Redesigning a minibinder against a bacterial SDR family oxidoreductase

The target is an NAD(P)-dependent oxidoreductase of the SDR family from Bacteria, and the sequence used here may be only one domain of it. The binder is a minibinder of 80 residues. All structures described here are models, and the direction of every change in binding was computed, not confirmed by experiment.

Target sequence: MALFSGITALITSGTSGIGRVTAVTFAREGGNVVISGRRQAEGEKVVAEILAAGREHGIKARFVQGDITNEASVQAAVQAAVNISGTLDFAFNNAGIELAGVSLAE

Starting design: QLITIQIFKNRKGVDVDLLIKLLKMIAVAVGENILFRFFYRDENGELVLFEGVIDADGKIIKKEPPKIITEEEYKEYLAQ

Backbone model:
Amino acid sequence: MALFSGITALITSGTSGIGRVTAVTFAREGGNVVISGRRQAEGEKVVAEILAAGREHGIKARFVQGDITNEASVQAAVQAAVNISGTLDFAFNNAGIELAGVSLAE
Amino acid sequence: QLITIQIFKNRKGVDVDLLIKLLKMIAVAVGENILFRFFYRDENGELVLFEGVIDADGKIIKKEPPKIITEEEYKEYLAQ
């Protein structure tokens, strides 16, 4: 049983640096990943890397292009997570930017 | 390096211990100290901050007790 089986995370700034390592590591441990970022080509390349890392667990990964300081972009990323597993369970924020419109409470 | 984690209460129980395991793996992979901040709501609905430091060997070298914070404090943390 993978550590994060059935769990979906949004990783902001997930196309480079510690965000990319976080995304790959989370996928390797069985988690589903949504990454956000500015550049589509970089995002698609990282999604391929994420899918490869989590292949053994059949994880799902999506790139959502957008600026996470924009509420519409945040909502699109949240919707991608919901489409994967029905929920967004964690948000990893490496830039310290508030996820607009996302409540910690249910 | 700072990793901020918002934990959403979409499932029963906040699994902070699993997230710590993950952060240890990340710290080793990047070869750097990781300052972490977990934000979640406890069973009473109180907003909680749990923070600490994991070193490049994956060891917790500093860990503050979880503390209740206000909505204003939470927004201030996230605005940094």
């Amino acid at each position: 049983m993978a550590l994060f089986s059935g769990i979906t995370a949004l990783i902001t700034s997930g196309t480079s640096g510690i965000g990319r390592v976080t995304a790959v590591t989370f996928a390797r441990e069985g988690g589903n990943v949504v990454i956000s970022g500015r550049r589509q080509a970089e995002g698609e390349k990282v999604v391929a890397e994420i899918l490869a890392a989590g292949r053994e667990h059949g994880i799902k990964a999506r790139f959502v292009q957008g600026d996470i300081t924009n509420e519409a972009s945040v909502q699109a990323a949240v919707q991608a997570a919901v489409n994967i597993s029905g929920t967004l369970d964690f948000a990893f924020n490496n830039a310290g930017i508030e996820l607009a419109g996302v409540s910690l409470a249910e | 390096q700072l990793i901020t984690i918002q934990i959403f209460k979409n499932r029963k129980g906040v699994d902070v211990d699993l997230l710590i395991k993950l952060l240890k793996m990340i710290a080793v992979a990047v070869g750097e100290n990781i300052l972490f901040r977990f934000f979640y709501r406890d069973e009473n609905g109180e907003l909680v901050l749990f923070e600490g430091v994991i070193d490049a060997d994956g060891k917790i070298i500093k860990k503050e007790p979880p503390k209740i914070i206000t909505e204003e404090e939470y927004k201030e943390y996230l605005a940094q």

The starting design lays its first strand along the target strand F90 to N93. Backbone hydrogen bonds join binder T4 to target N93, Q6 to A91 and F8 to D89. Along this strand I5 rests on F92, I7 on F90, and F8 covers a wider patch from L88 to A91 and V102 to L104. The binder's first helix lies against a target helix, where L22, M25, I26 and V30 meet F4, I18, V21, T22, T25, F26 and E29. L18 sits on L3 and F4, and L19 on F90. At the other edge, R41, Y74 and L78 reach the target loop residues E98, L104 and A105.

The first variant carries L2H/I3V, at the start of the binder's first strand. L2 makes only slight contact with target N94, while I3 rests on I18. Predicted binding is reduced, and the starting design stays the best design so far. H2 gains a backbone hydrogen bond with A95, and V3 still meets I18. The smaller valine may fill the space beside I18 less well, though the contacts do not settle the matter.

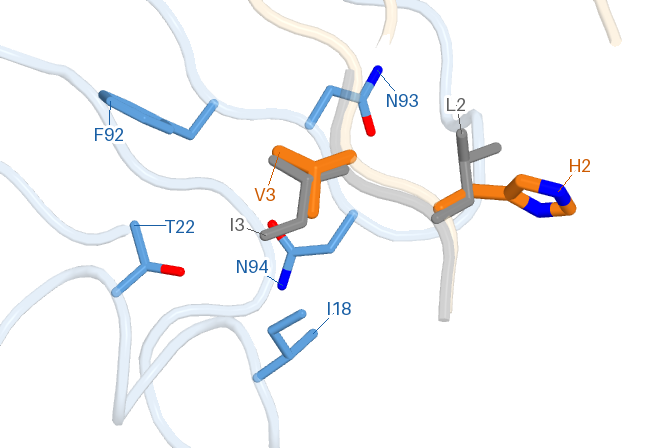
Close-up of I3V and L2H, with the old side chains in gray, the new ones in orange and target residues including I18, F92 and N94 in blue. The close-ups each come from a single predicted structure, whose polar contacts are dashed; only those that persist from model to model count as bonds in the text.

The next variant combines I7E/R11K/L22V/L78N. I7 sits on target F90, L22 on F4, T25, F26 and F92, and L78 on E98; R11 has no steady contact. This variant is predicted to bind much worse, so the starting design is kept. V22 holds on to F4 alone, F8 loses S103 and L104, and E7 remains against F90. A likely reason is the placing of a charged side chain against an aromatic one, together with the smaller side chain at 22, but the four mutations cannot be separated.

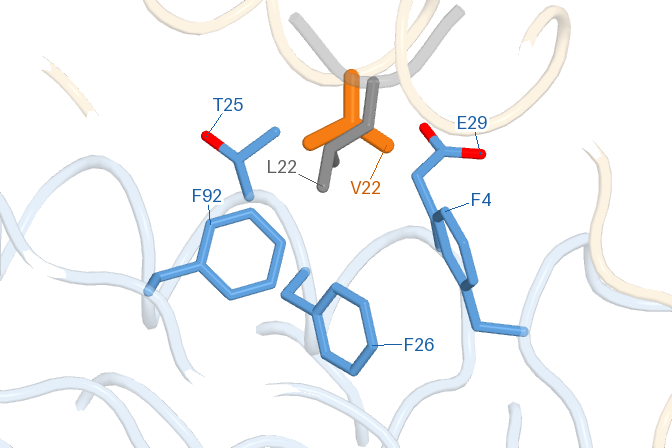
Close-up of L22V beside target residues F4, T25, F26, E29 and F92.

I34L/R41E changes two residues of the binder's second strand. I34 touches target I18, and R41 lies over L104 and A105. The variant is expected to reduce affinity, and the starting design remains the reference. L34 keeps I18, but E41 has little more than a glancing contact with A105. The shorter glutamate probably gives up the cover that arginine provided.

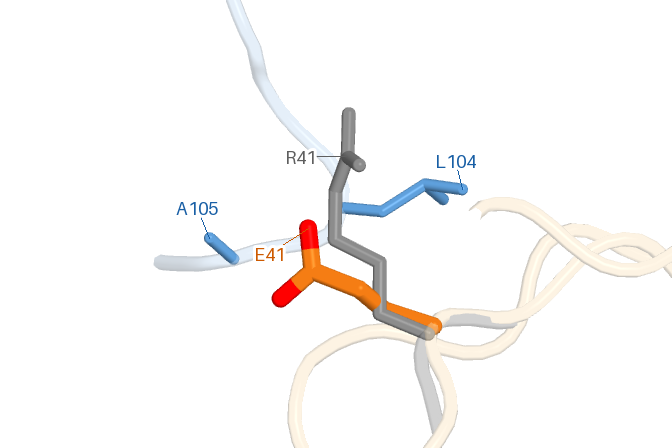
Close-up of R41E beside target residues L104 and A105.

F8M/K75H pairs a strand residue with one in the second helix. F8 covers L88, D89, F90, A91, V102, S103 and L104, and K75 comes only briefly near E98. Predicted binding is essentially unchanged, and the variant is not carried forward. M8 keeps the backbone bond to D89 and most of the patch, losing S103 and L104, while H75 gains a hydrogen bond to E98. Methionine is also large and apolar, which may be why so little changes.

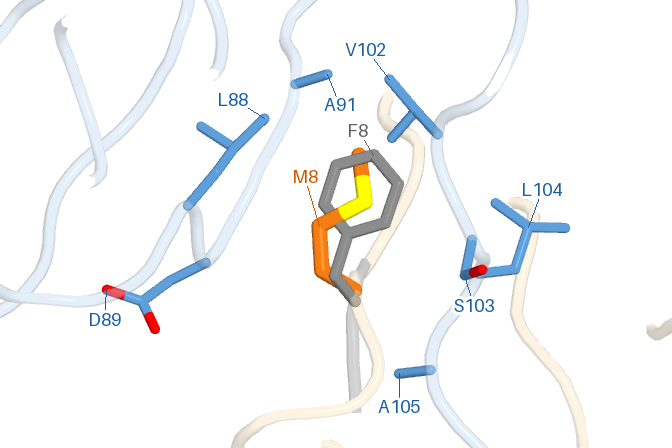
Close-up of F8M beside target residues including L88, D89, A91, V102 and L104.

Q6N/I7V/F8R/L78N alters three neighbouring strand positions and one in the second helix. Q6 pairs with A91 through its backbone and also touches L104; I7 meets F90, F8 covers its broad patch, and L78 lies on E98. This variant is predicted to bind worse than the starting design, which is retained. Both backbone bonds, at 6 and 8, survive, but N6 no longer reaches L104 and R8 covers only L88 and D89. A charged side chain seems a poor replacement for phenylalanine on this largely apolar patch, although the other mutations may contribute.

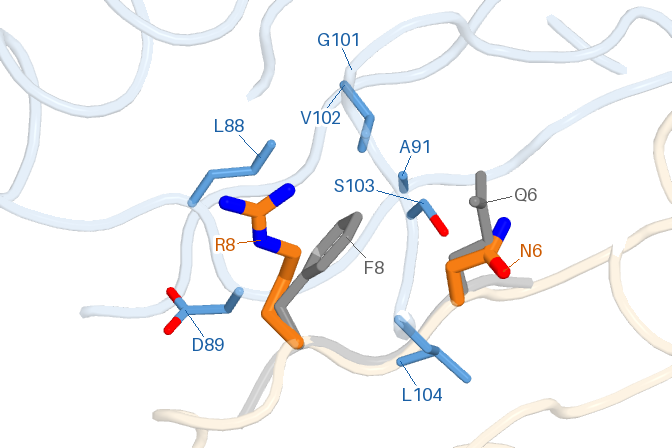
Close-up of F8R and Q6N beside target residues including L88, D89, A91, V102 and L104.

With L2F/F8H, position 8 changes again, this time alongside L2, whose contact with N94 is slight. Affinity is expected to fall, and the best design so far is still the starting one. H8 retains the backbone bond to D89 and its side chain bonds to the backbone of S103, yet it now rests on L88 alone. F2 does no more than L2 did. The new hydrogen bond apparently does not repay the lost apolar cover.

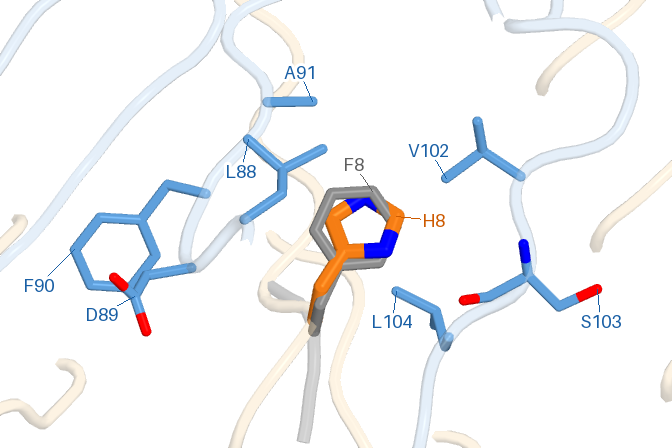
Close-up of F8H beside target residues including L88, D89, F90, V102 and L104.

I7V/L19N touches two residues that both lie on target F90, one from the strand and one from the first helix. Binding is predicted to diminish greatly, and the starting design is kept. The model no longer places the binder reliably, so there are no new contacts to interpret. Asparagine is polar where leucine met an aromatic ring, which may account for much of the loss, but I7V came with it.

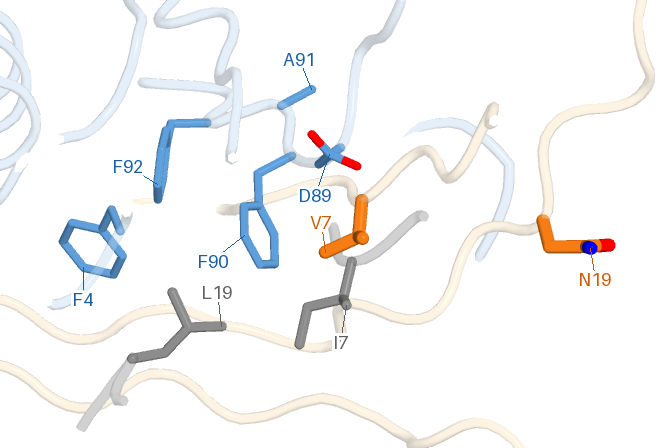
Close-up of I7V and L19N, with target residues F4, D89, F90, A91 and F92.

I5V/G13K/L18Q/I26V spreads across the strand, the following loop and the first helix. I5 rests on F92, L18 on L3 and F4, and I26 on I18, T22 and T25; G13 has no steady contact. This variant is predicted to bind better than the starting design and replaces it as the best design so far. Q18 keeps L3 and F4 and adds a side-chain hydrogen bond to the backbone of L3. V5 meets F90 as well as F92, V26 keeps all three of its neighbours, and K13 still touches nothing steadily. The added polar contact at 18 is a plausible contributor, but no mutation is isolated.

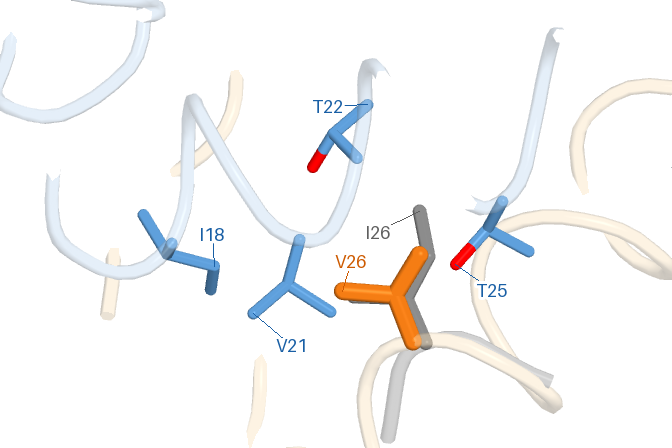
Close-up of I26V beside target residues I18, V21, T22 and T25.

From this new reference, F8E/K9I/N10Y/E51Q changes the end of the first strand and its loop, plus one residue in the third strand. F8 still covers the patch from L88 to L104 and pairs with D89. K9 passes close to E106, while N10 and E51 have no steady contact. The variant is predicted to boost binding and becomes the best design so far. The binder shifts in its pose: Y10 now takes over most of F8's former patch and its backbone bond to D89. The backbone of E8 pairs with A91 and that of Q6 with N93, while K13 gains a side-chain hydrogen bond to the backbone of G6. The aromatic contact is thus moved, not lost, which probably helps the shifted strand to hold.

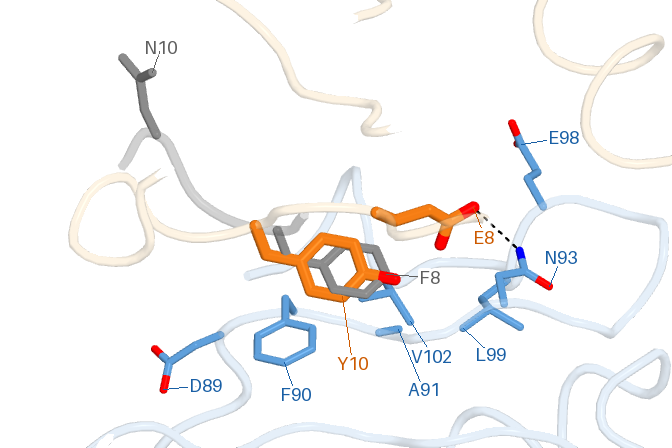
Close-up of F8E and N10Y, with the old binder laid onto the new pose, beside target residues including D89, F90, A91 and V102.

V5K/K13M/I34L/Y74K is built on the shifted design. There V5 rests on F92, I34 on I18 and Y74 on E98, while K13 bonds to the backbone of G6 and forms a salt bridge with D89. The variant is predicted to bind far worse, and the best design so far is unchanged. K5 stays against I18 and F92, M13 touches only I7 of the target, and K74 forms a salt bridge with E98. A charge in apolar surroundings at 5 and the lost salt bridge at 13 are likely costs that the new one at 74 does not offset.

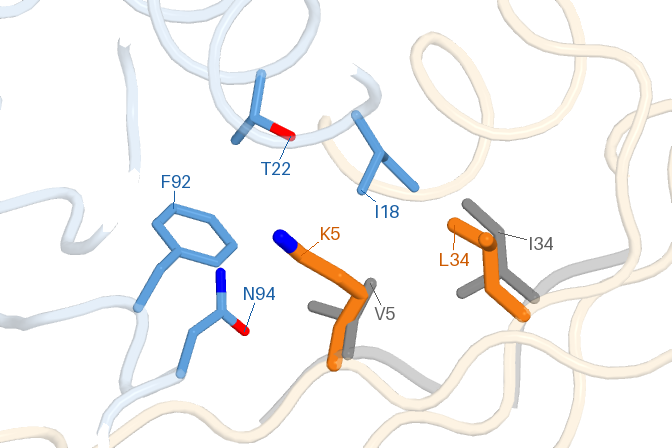
Close-up of V5K and I34L beside target residues I18, T22, F92 and N94.

R11Q/L78F follows. R11 lies on D89 and pairs with it through the backbone, and L78 lies on E98. Predicted binding is about the same, so the variant is set aside. Q11 keeps the backbone bond and adds contact with T87, while F78 extends to G96 and I97. These small gains in contact bring no clear computed benefit, and the model does not show why.

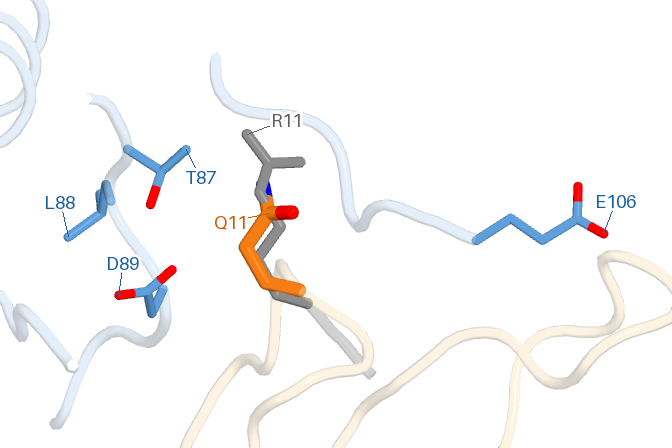
Close-up of R11Q beside target residues T87, L88, D89 and E106.

Q6H/I9N/Y10I/L78N changes the strand, the loop and the second helix together. Q6 pairs with N93, I9 only grazes D89 and F90, Y10 covers L88 to A91 with V102 and S103, and L78 lies on E98. Affinity is expected to drop sharply, and the earlier design is retained. I10 keeps most of tyrosine's contacts and H6 keeps its pairing, but V5 loses F92, I7 loses F90, and K13 loses its salt bridge with D89. The aromatic ring at 10 may matter here, though four mutations share the result.

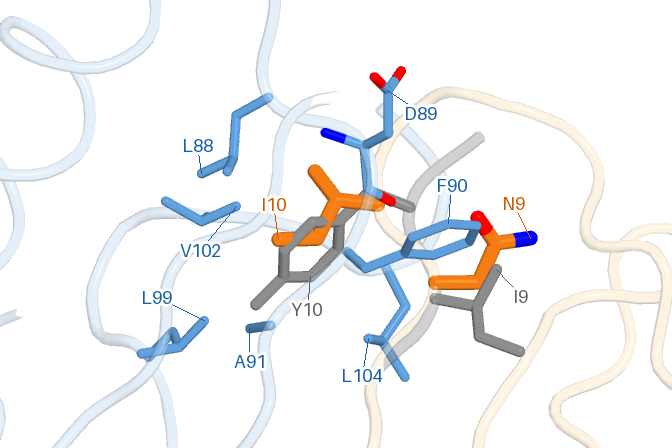
Close-up of Y10I and I9N beside target residues including L88, D89, F90, V102 and L104.

In I7E/Y10K/V30T/L78F, I7 begins on F90 and F92, Y10 on its broad patch, V30 on V21 and L78 on E98. This variant is predicted to bind much worse than the best design so far, which stands. The pose shifts, and neither E7 nor K10 keeps any steady contact. T30 still meets V21, and F78 touches N93, A95 and E98. Two charged side chains replacing apolar and aromatic ones probably weaken the centre of the interface.

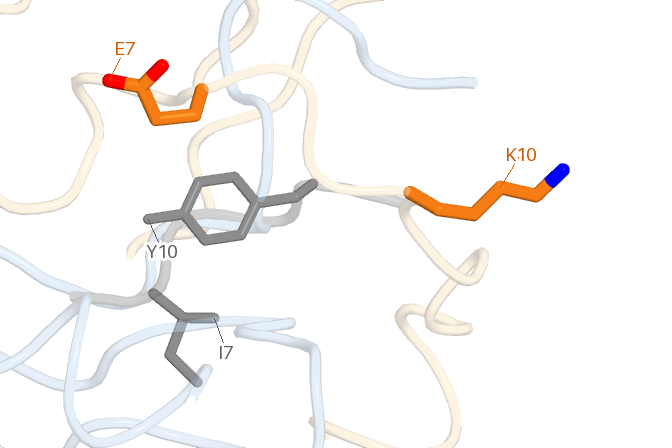
Close-up of Y10K and I7E, with the old binder laid onto the new pose and no target residue near enough to be drawn.

E8N/I9E/Y10N/K13R rewrites the same end of the strand and its loop. E8 pairs with A91 through the backbone, I9 grazes D89 and F90, Y10 covers its patch, and K13 bonds to G6 and D89. Predicted binding is reduced, and the variant is not kept. The strand slides back to its original pairing, with T4 on N93 and Q6 on A91. N8 forms several hydrogen bonds, to T87, L88, D89 and L104, but N10 scarcely meets A105 and R13 has no steady contact. Polar bonds at 8 seem not to make up for the missing tyrosine and lysine contacts.

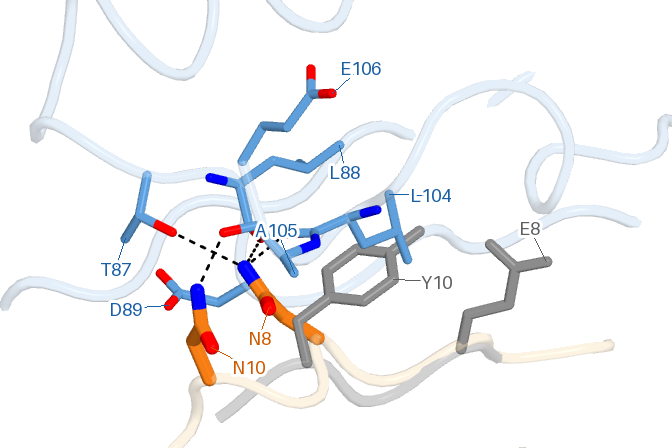
Close-up of E8N and Y10N, with the old binder laid onto the new pose, beside target residues including T87, L88, D89 and L104.

Q6H/E71K joins a strand residue to one in the second helix. Q6 pairs with N93 through its backbone, and E71 sits near target E98, which has the same charge. The variant is expected to enhance affinity and becomes the best design so far. H6 keeps the pairing with N93 and adds a backbone hydrogen bond to N94. K71 bonds through its side chain to the backbone of A105, and Y74 does the same with L104. Removing a like charge from beside E98 is a plausible reason, though Q6H may also contribute.

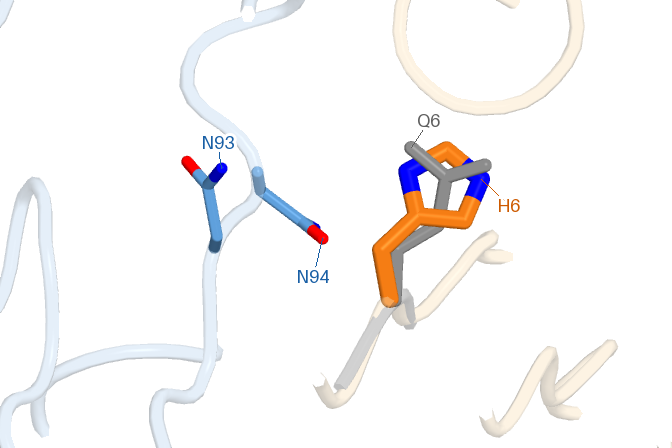
Close-up of Q6H beside target residues N93 and N94.

K13L/L19E, made from this design, changes the loop lysine that bonds to G6 and D89 and the helix leucine that lies on F90. Predicted binding is much reduced, and the best design so far is unchanged. The binder again has no reliable placement, so no new contacts can be read. The mutations remove a positive charge near D89 and put a negative one near F90, and either or both could be responsible.

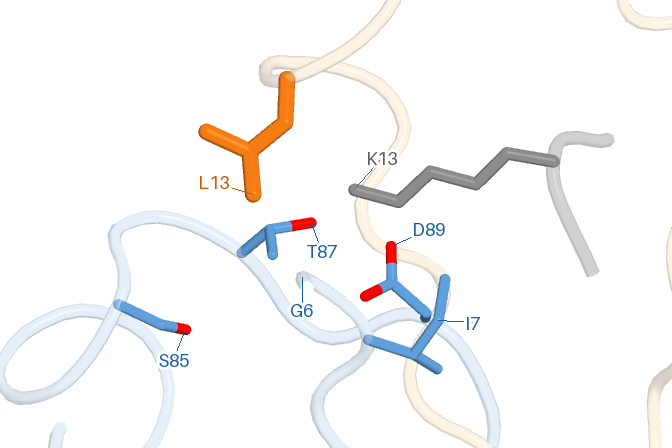
Close-up of K13L, with the variant laid onto the earlier design's pose, beside target residues including G6, I7, T87 and D89.

For E8K/L22F, E8 pairs with A91, bonds to N93 through its side chain and touches L104, while L22 meets F4, T25 and F26. The variant is predicted to bind worse and is not carried forward. K8 exchanges N93 for a bond to the backbone of I97, and F22 adds T22 and F92. However, T4 and H6 lose their backbone bonds to N94, and V5 loses F92. The larger ring at 22 may disturb its surroundings, but this is uncertain.

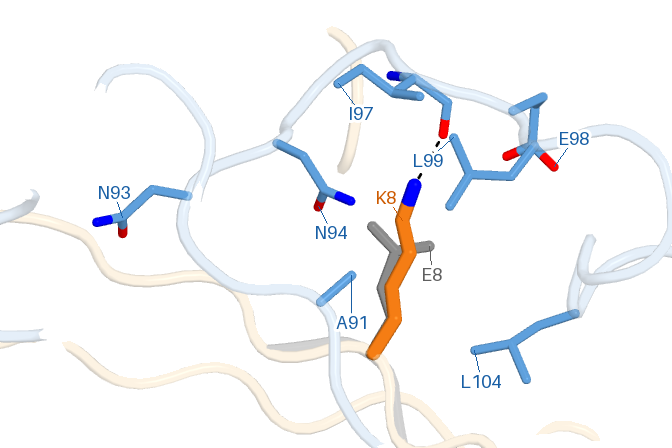
Close-up of E8K beside target residues including A91, N93, I97, E98 and L104.

T4V/R11K/L22V/R41I again spans the interface. T4 has a backbone bond to N94, R11 bonds to T87 and D89, L22 meets F4, T25 and F26, and R41 bonds to the backbone of L104. Affinity is predicted to fall, leaving the best design so far in place. V4 only skims N94, K11 no longer reaches T87, V22 exchanges F26 for E29, and I41 touches L104 without a hydrogen bond. K13 and Q18 also lose bonds to G6 and L3. The loss of several polar contacts at once fits the outcome, without showing which matters most.

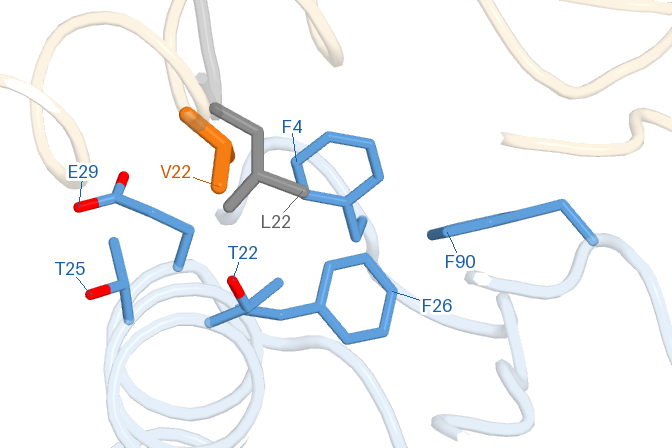
Close-up of L22V beside target residues including F4, T22, T25, F26 and E29.

The best design overall is therefore the one carrying Q6H/E71K on top of the two earlier improved sets, and it is predicted to bind far better than the starting design.

Final design: QLITVHIEIYRKKVDVDQLIKLLKMVAVAVGENILFRFFYRDENGELVLFQGVIDADGKIIKKEPPKIITKEEYKEYLAQ

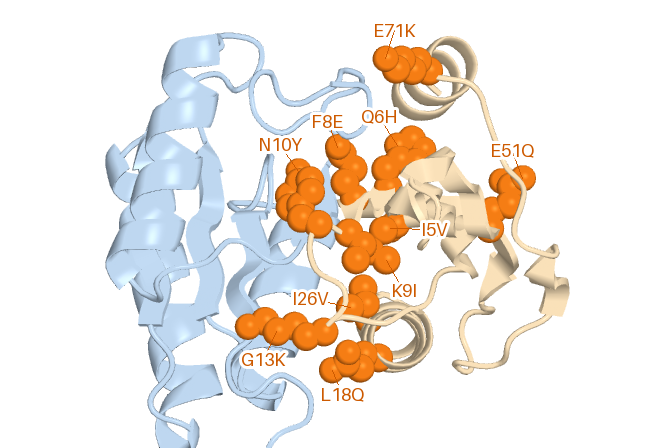
The whole final complex, with the target in pale blue, the binder in pale orange and the side chains that differ from the start as orange spheres.

No mutation was tried alone, so what this target wants from a binder can be stated only as what the predictions favor. They favor a first strand paired with target residues D89 to N94, with small or medium apolar side chains facing F90 and F92: valine at 5 and isoleucine at 7. Charge at either position appears only in variants with large predicted losses. The patch formed by L88 to A91 and V102 favors a large side chain, preferably aromatic, supplied by F8 in the first pose and by Y10 in the shifted one. Once Y10 fills it, glutamate suits position 8. Lysine at 13 fits beside D89 and G6, and every replacement tried there comes with a loss.

On the first helix, leucine at 19 and 22 is favored: polar or charged residues at 19 accompany lost placement, and both smaller and larger ones at 22 accompany weaker predicted binding. Glutamine at 18 can bond to L3, and valine at 26 is tolerated against I18, T22 and T25. Near L104 and A105, arginine at 41 and lysine at 71 offer polar contacts, and a negative charge close to E98 is best avoided. Position 78 is less clear, since phenylalanine there appears in both a neutral and a much weaker variant, while asparagine appears only in weaker ones.